Mutating a minibinder against a bacterial Aha1-like protein

The target was a bacterial protein containing an Activator of Hsp90 ATPase homologue 1/2-like C-terminal domain: MTSPIVHHTFVIEKTYPHAVAKVFAAFADPATKARWFAPGHPQPGAMFESDFRIGGQEHLRSIMGDNTPFPGAVLSSQALYLDIVADRRIVMGSNMMMNGTPFSGSLVSFEFEAAGDGTRLTCTHQGAFFENADGPQMRQDGWRHLLDRLGETI

The starting binder had 89 residues: SERRRLIMTLPELQALLARLAEEFDSPSISASAFGGAGADPADQRFPAKFRRAAGGDIERIDLSLRPDPDSDDPNVWVVDIDIVPRPAR

Predicted structure:
């Protein structure tokens, strides 16, 4: 049985004490992005790859550990870079899957603006959450955590 | 529907999930998308939904699972439960 899609848009604004080019590079360099977006030790089958160009793809695969209620479950994501303007914006279309079954799709936009000697980042997430999804609130909390981790990484 | 919150250890939680899987259809699960592999356990959230097409008074049990934010013990979990009864005829 399927349920109606829950459509929801949220916006996260974050200020970093780093120049725009440095904050933007944390998205553009796959090795740096892996550290804040896909943290932890590599496990067999886990991966993060990013082809950072318009039309390039990003792939994430995580495997749940024994310290979770669902050991061995596979969380994955496929994304497509729809637009990239250096030091100004990144737009991506993505999904999220558990054990190969999609539970959401989204459009995620990042905008970078100089704020004094630092950067104001605006993350706009427009999501479609299917019947088994985490939902808008958990998704927003997760993105806020990731963007905090970005600041700790650079 | 009825809502409850339980605190239990991870082994107790895994045992509860196994018992629910015996009585209900296999669960539909997801995770908060954020934290990735090896993320801080305190930031992980796991929704799980157990459904039963027929039989019994309960149609569905919705769970939200997370490590207890008030505990330093990573084996202590918060289980939010929403019990959804079968609609009356």
């Amino acid at each position: 049985m399927t349920s109606p899609i829950v459509h929801h848009t949220f916006v996260i604004e974050k200020t970093y004490p780093h120049a725009v080019a440095k904050v933007f590079a944390a998205f553009a360099d796959p090795a740096t992005k892996a550290r804040w977006f896909a943290p932890g030790h590599p496990q067999p089958g886990a991966m993060f790859e990013s082809d950072f160009r318009i039309g390039g793809q990003e792939h994430l695969r995580s495997i749940m550990g024994d310290n979770t209620p669902f050991p061995g479950a596979v969380l994955s994501s496929q994304a497509l870079y729809l637009d990239i303007v250096a030091d100004r914006r990144i737009v991506m279309g993505s999904n999220m899957m558990m054990n190969g079954t999609p539970f959401s799709g989204s459009l995620v936009s990042f905008e970078f603006e100089a704020a004094g000697d630092g950067t104001r980042l605006t993350c706009t997430h427009q999501g479609a959450f299917f019947e088994n999804a985490d939902g808008p609130q958990m998704r927003q909390d997760g993105w806020r955590h990731l963007l905090d981790r970005l600041g700790e990484t650079i | 529907s009825e809502r409850r919150r339980l605190i239990m250890t991870l082994p107790e939680l895994q045992a509860l999930l196994a018992r629910l899987a015996e009585e209900f259809d296999s669960p539909s699960i997801s995770a908060s998308a954020f934290g990735g592999a090896g993320a801080d356990p305190a930031d992980q959230r796991f929704p799980a939904k157990f459904r039963r097409a027929a039989g019994g008074d309960i149609e569905r049990i919705d769970l939200s699972l997370r490590p207890d934010p008030d505990s330093d013990d990573p084996n202590v979990w918060v289980v939010d439960i929403d019990i959804v009864p079968r609609p009356a005829r």

The site included a target loop bearing Pro69 and Phe70, hydrophobic strand residues such as Leu75 and Met98, a polar loop from Glu131 to Asp134, and the helix after it. Every structure and binding effect described here was computed, not measured. Below, mutated residues belong to the binder, and the partners they touch belong to the target.

The first mutant combined Q14K and S30N. Helical Gln14 had hydrogen-bonded to the Thr68 backbone, and strand residue Ser30 to the Asn132 backbone. With both mutations in place, predicted binding was about the same, so the start remained the running best. Lys14 bonded to the Asp66 backbone instead and Asn30 kept the Asn132 bond, apparently an even trade.

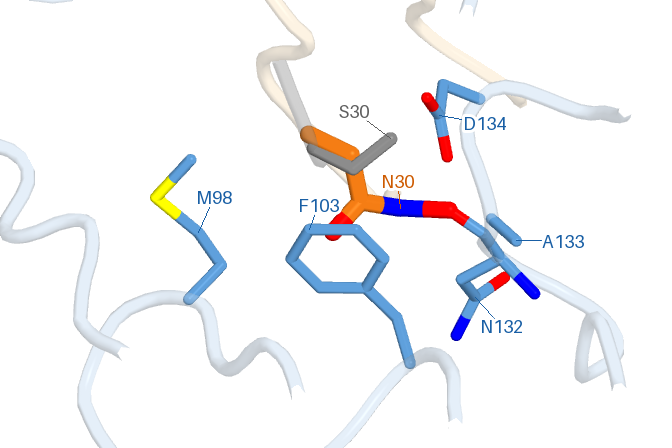
S30N, with the old side chain gray, the new one orange, and target residues including Phe103 and Asn132 blue. In every panel, a dashed line is a polar contact in that particular model; the text goes by what most predictions agree on, which may be fewer bonds.

L17I and G36Y changed a helical leucine against Pro69 and Phe70 and a loop glycine grazing Ser62. The modelled hold was essentially unchanged, and neither was kept. Ile17 retained both partners and Tyr36 reached Leu75, perhaps offsetting contacts lost with the target's helix.

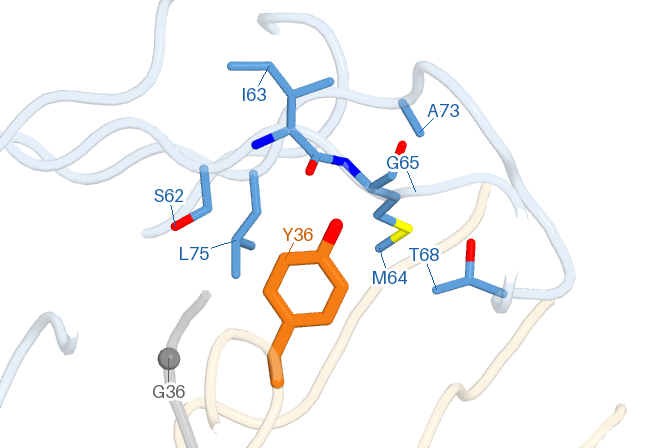
G36Y near target Ser62 and Leu75.

A37D and Q44F replaced a loop alanine against Ser62 and a strand glutamine brushing Thr68. This mutant was predicted to grip more tightly and became the running best. Asp37 made a backbone-to-backbone hydrogen bond with His41, and Phe44 lay against His145. Either loop anchoring or aromatic packing could explain the gain.

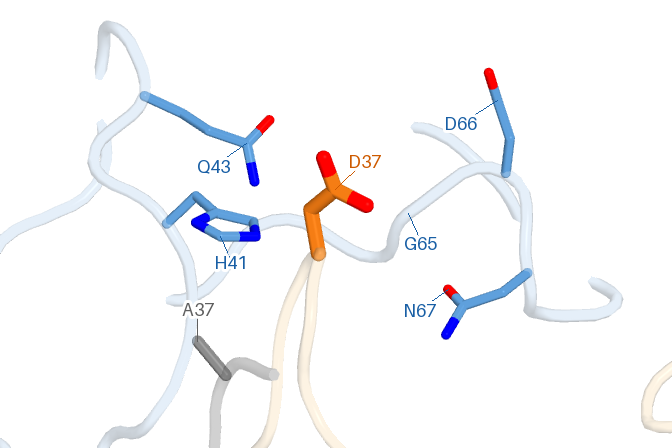
A37D near target His41 and Gly65.

S30I and S32V removed two strand serines, the first bonded to the Asn132 and Asp134 backbones, the second touching Asp134 and Met138. Adding them was expected to weaken binding. The binder shifted, and both new side chains met Met98, suggesting that, unable to hydrogen-bond, they suited hydrophobic surface better than the polar loop.

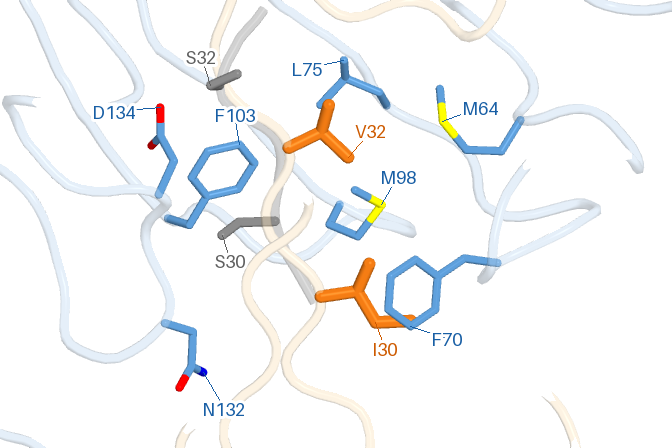
S30I and S32V near target Met64, Phe70 and Met98.

Q14R and A39D changed the glutamine bonded to Thr68 and a loop alanine whose backbone bonded to Asn67. The complex was predicted to form more readily, making this the running best. Arg14 bonded to both the Asp66 and Thr68 backbones and touched Pro71, while Asp39 bonded to His41. Arginine's several donors can bridge backbone carbonyls, though either mutation may have helped.

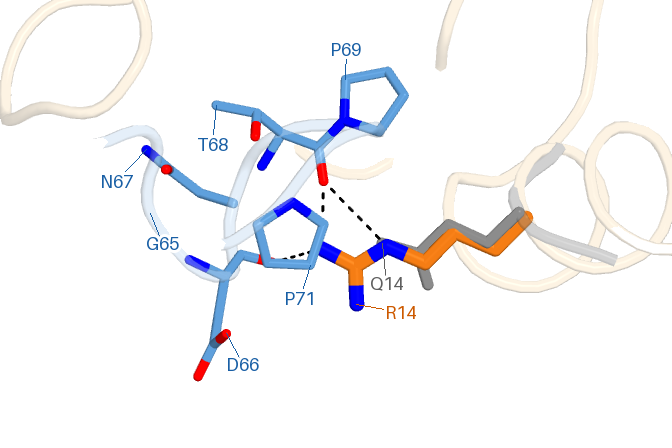
Q14R near target Asp66, Thr68 and Pro71.

R14Q and S30Y replaced that bridging arginine and the serine bonded to Asn132 and Asp134. With these in place, predicted binding was far worse. Gln14 lacked the Asp66 bond, and Tyr30 bonded to Asn132 but lost both backbone bonds. Two polar anchors had probably weakened together.

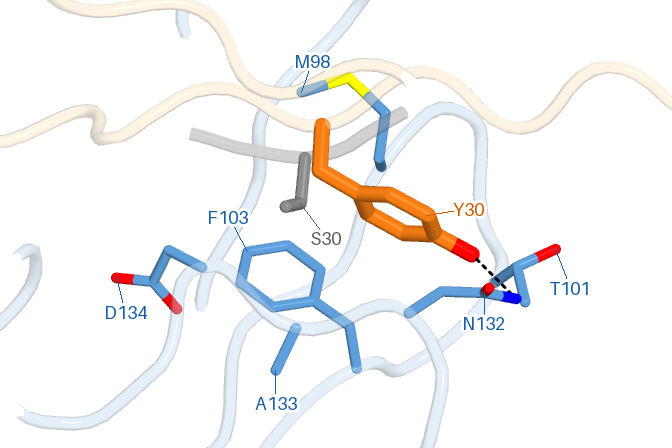
S30Y near target Phe103, Asn132 and Asp134.

L13F and S32D altered a helical leucine on Pro69 and the serine beside Asp134 and Met138. The computed hold was weaker. Phe13 added Phe70, and Asp32 formed a salt bridge with Arg139 but sat close to the negative Asp134. Repulsion, or phenylalanine's bulk, may have outweighed the new contacts.

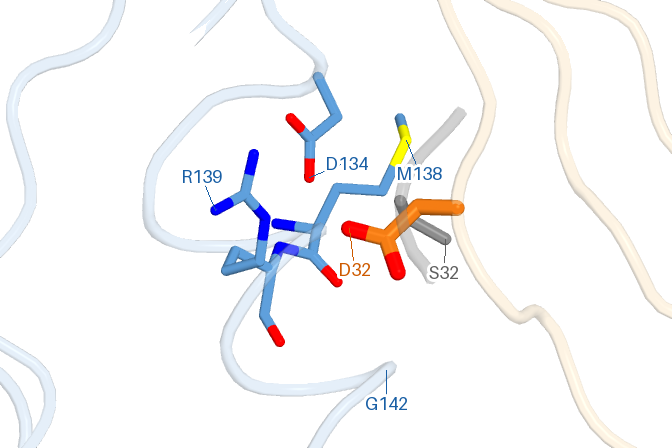
S32D near target Asp134 and Arg139.

G38H and S64W enlarged a loop glycine skimming Gly40, His41 and Asn67 and a strand serine just reaching Met138. The predicted grip was looser than the running best's. His38 bonded to Ile63 and Asn67, and Trp64 rested on Met138, so the contacts did not explain the loss.

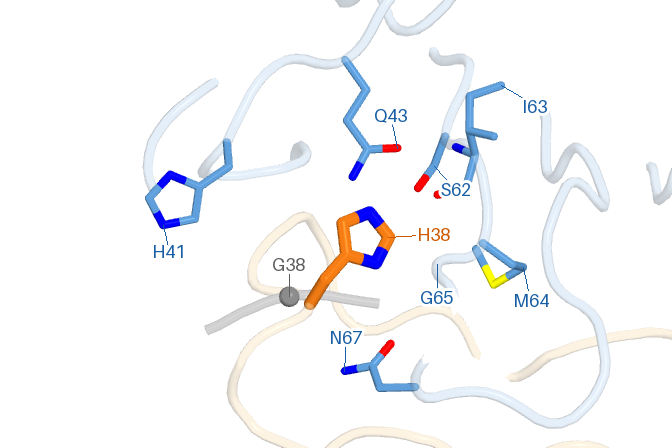
G38H near target Ile63 and Asn67.

S32Y and R51H changed the serine beside Asp134 and Met138 and a strand arginine with no lasting partner. Adding them was expected to make binding much weaker. His51 grazed Glu131 and Tyr32 reached Gly142, while binder Ser30 lost its Asp134 bond. The large ring may have pried the strand out of position.

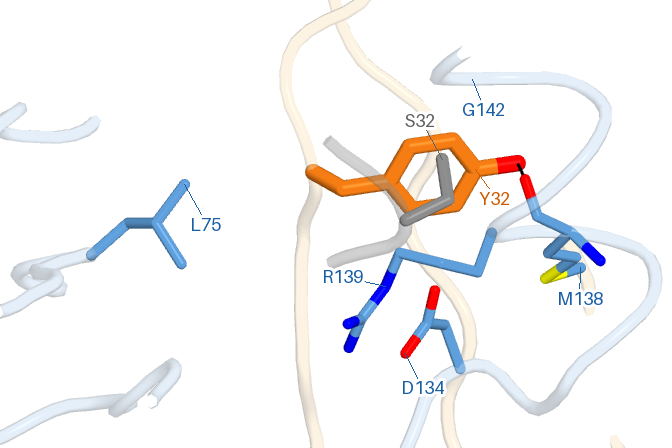
S32Y near target Asp134, Met138 and Gly142.

L13F and A33Y replaced the leucine on Pro69 and a strand alanine lightly touching Gly142. The complex was predicted to form less readily. Phe13 again added Phe70, and Tyr33 met Pro39, His145 and Leu146. Binder Ala31 lost Leu75, as in the earlier L13F mutant, so added bulk possibly disturbed existing packing.

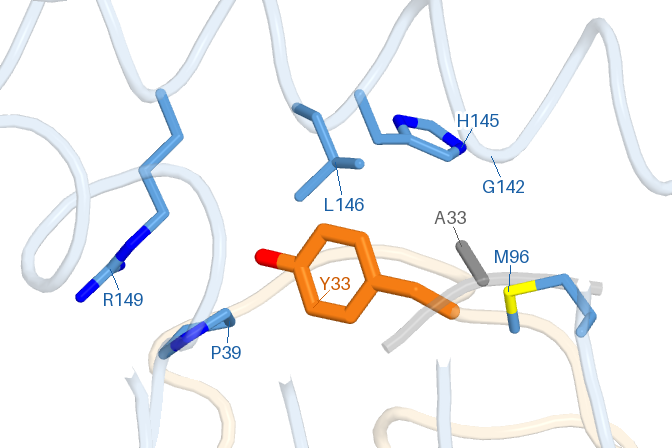
A33Y near target Pro39, His145 and Leu146.

D39L and F44D removed the aspartate bonded to His41 and a phenylalanine that by then had no stable target contact. With these in place, modelled binding was worse. Leu39 touched Asn67 and Asp44 found no partner. Losing the His41 bond may have mattered, as may aspartate's poor fit to strands.

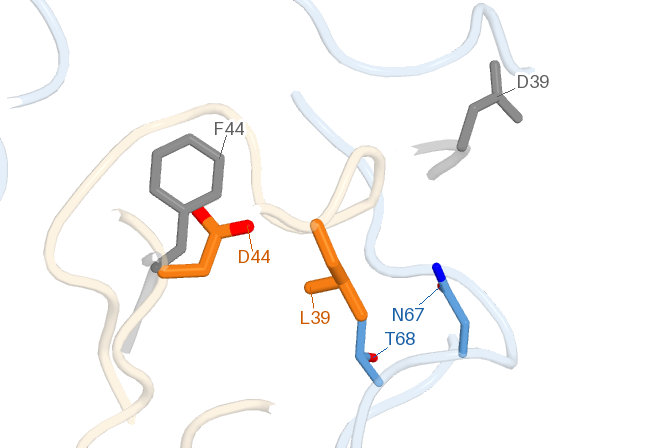
D39L and F44D, with target Asn67 and Thr68.

S28Q and L65K changed two strand residues, a serine against Asn132 and a leucine against Pro69 and Phe70. The predicted grip was far looser, and the binder could not be placed reliably. Burying lysine's charge against hydrophobic rings was a plausible cause, though Gln28 could have contributed.

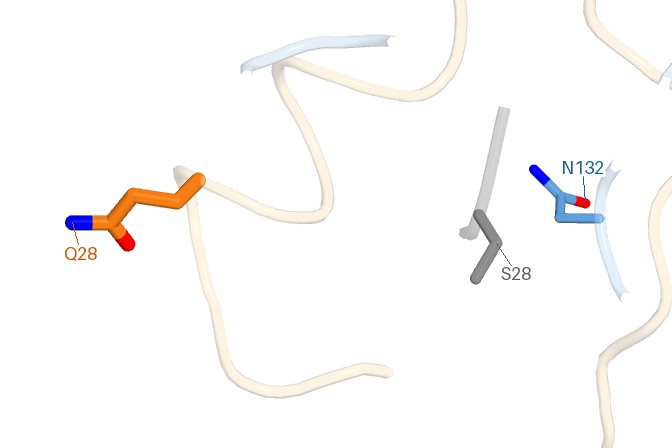
S28Q overlaid on the earlier design's pose, near target Asn132.

F34D and P47A replaced a loop phenylalanine touching Leu60, Leu75 and Met96 and a strand proline touching Asp134 and Met138. Adding them was expected to tighten binding, and this became the running best. Both new residues made only glancing contacts, but binder Phe44 settled on Leu75 and the backbone of binder Gly38 bonded to Arg149. The benefit was probably indirect, through repacking or a more regular strand without proline.

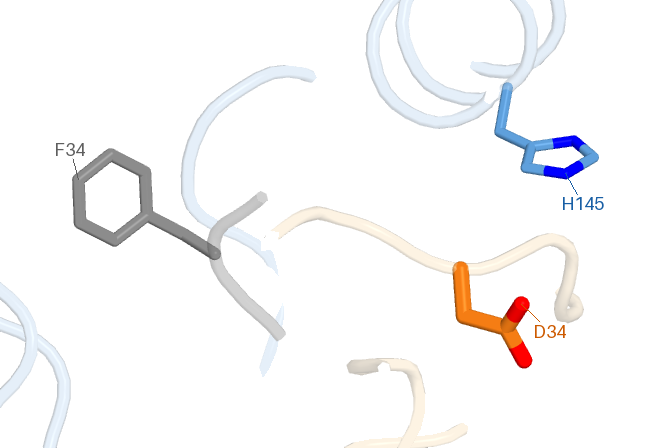
F34D near target His145.

G36Q and W77T changed a loop glycine without a steady partner and a strand tryptophan covering Thr68 and Pro69. The complex was predicted to form less readily. Neither new residue held a target contact, and threonine was probably too short to replace the broad ring.

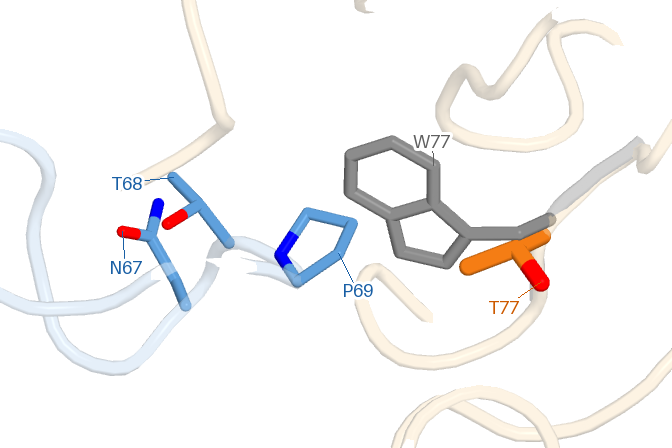
W77T near target Thr68 and Pro69.

G36Q was then paired with A42N, at a loop alanine brushing Asn67. With these in place, predicted binding was about the same, and the running best stood. Asn42 leaned on Asn67 and Gln36 grazed His145. This tolerance of G36Q pointed to W77T as the likelier cause of the preceding loss.

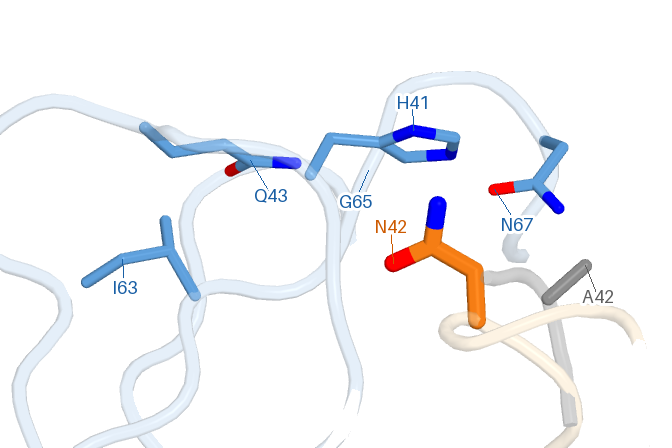
A42N near target His41 and Asn67.

S30K and P41D replaced the serine bonded to Asn132 and Asp134 and a loop proline against His41. The computed hold was far weaker. Lys30 lost the Asp134 bond, Asp41 only skimmed Gly40, and binder Gly38 let go of Arg149. Both the strand and the loop had probably lost anchorage.

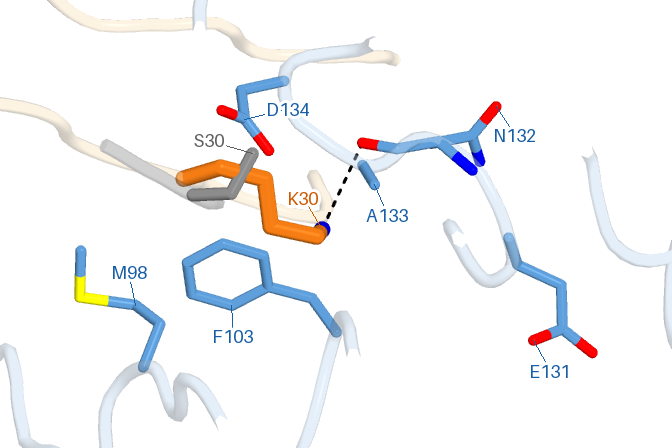
S30K near target Phe103, Asn132 and Asp134.

The best design overall, predicted to bind far better than the start, carried Q14R, F34D, A37D, A39D, Q44F and P47A: SERRRLIMTLPELRALLARLAEEFDSPSISASADGGDGDDPADFRFAAKFRRAAGGDIERIDLSLRPDPDSDDPNVWVVDIDIVPRPAR

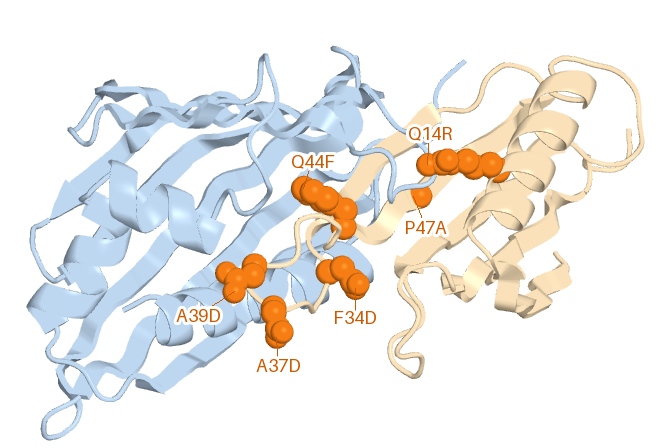
The final complex, with the target pale blue, the binder pale orange and the changed side chains as orange spheres.

The predictions favored hydrophobic cover for target Pro69 and Phe70, supplied by binder Leu10, Leu13, Leu17, Ile29, Phe46, Leu65 and Trp77, with binder Phe44 on target Met64 and Leu75. They also favored hydrogen bonds to the target's loop backbones, from a long donor such as arginine at binder position 14 and a small polar residue at 30, where asparagine was tolerated early on. The best design had small, uncharged residues at 32, 33 and 47, glycine at 38, and aspartates at 34, 37 and 39.

The predictions disfavored mutants with large or hydrophobic residues at binder positions 30 and 32, an acid beside target Asp134, aromatic rings at 13 or 33, charge at 65, or a small residue at 77. Because mutations came in pairs, these preferences remain inferences. Extra contacts often brought no predicted gain, so a new side chain is best judged also by what its neighbors lose.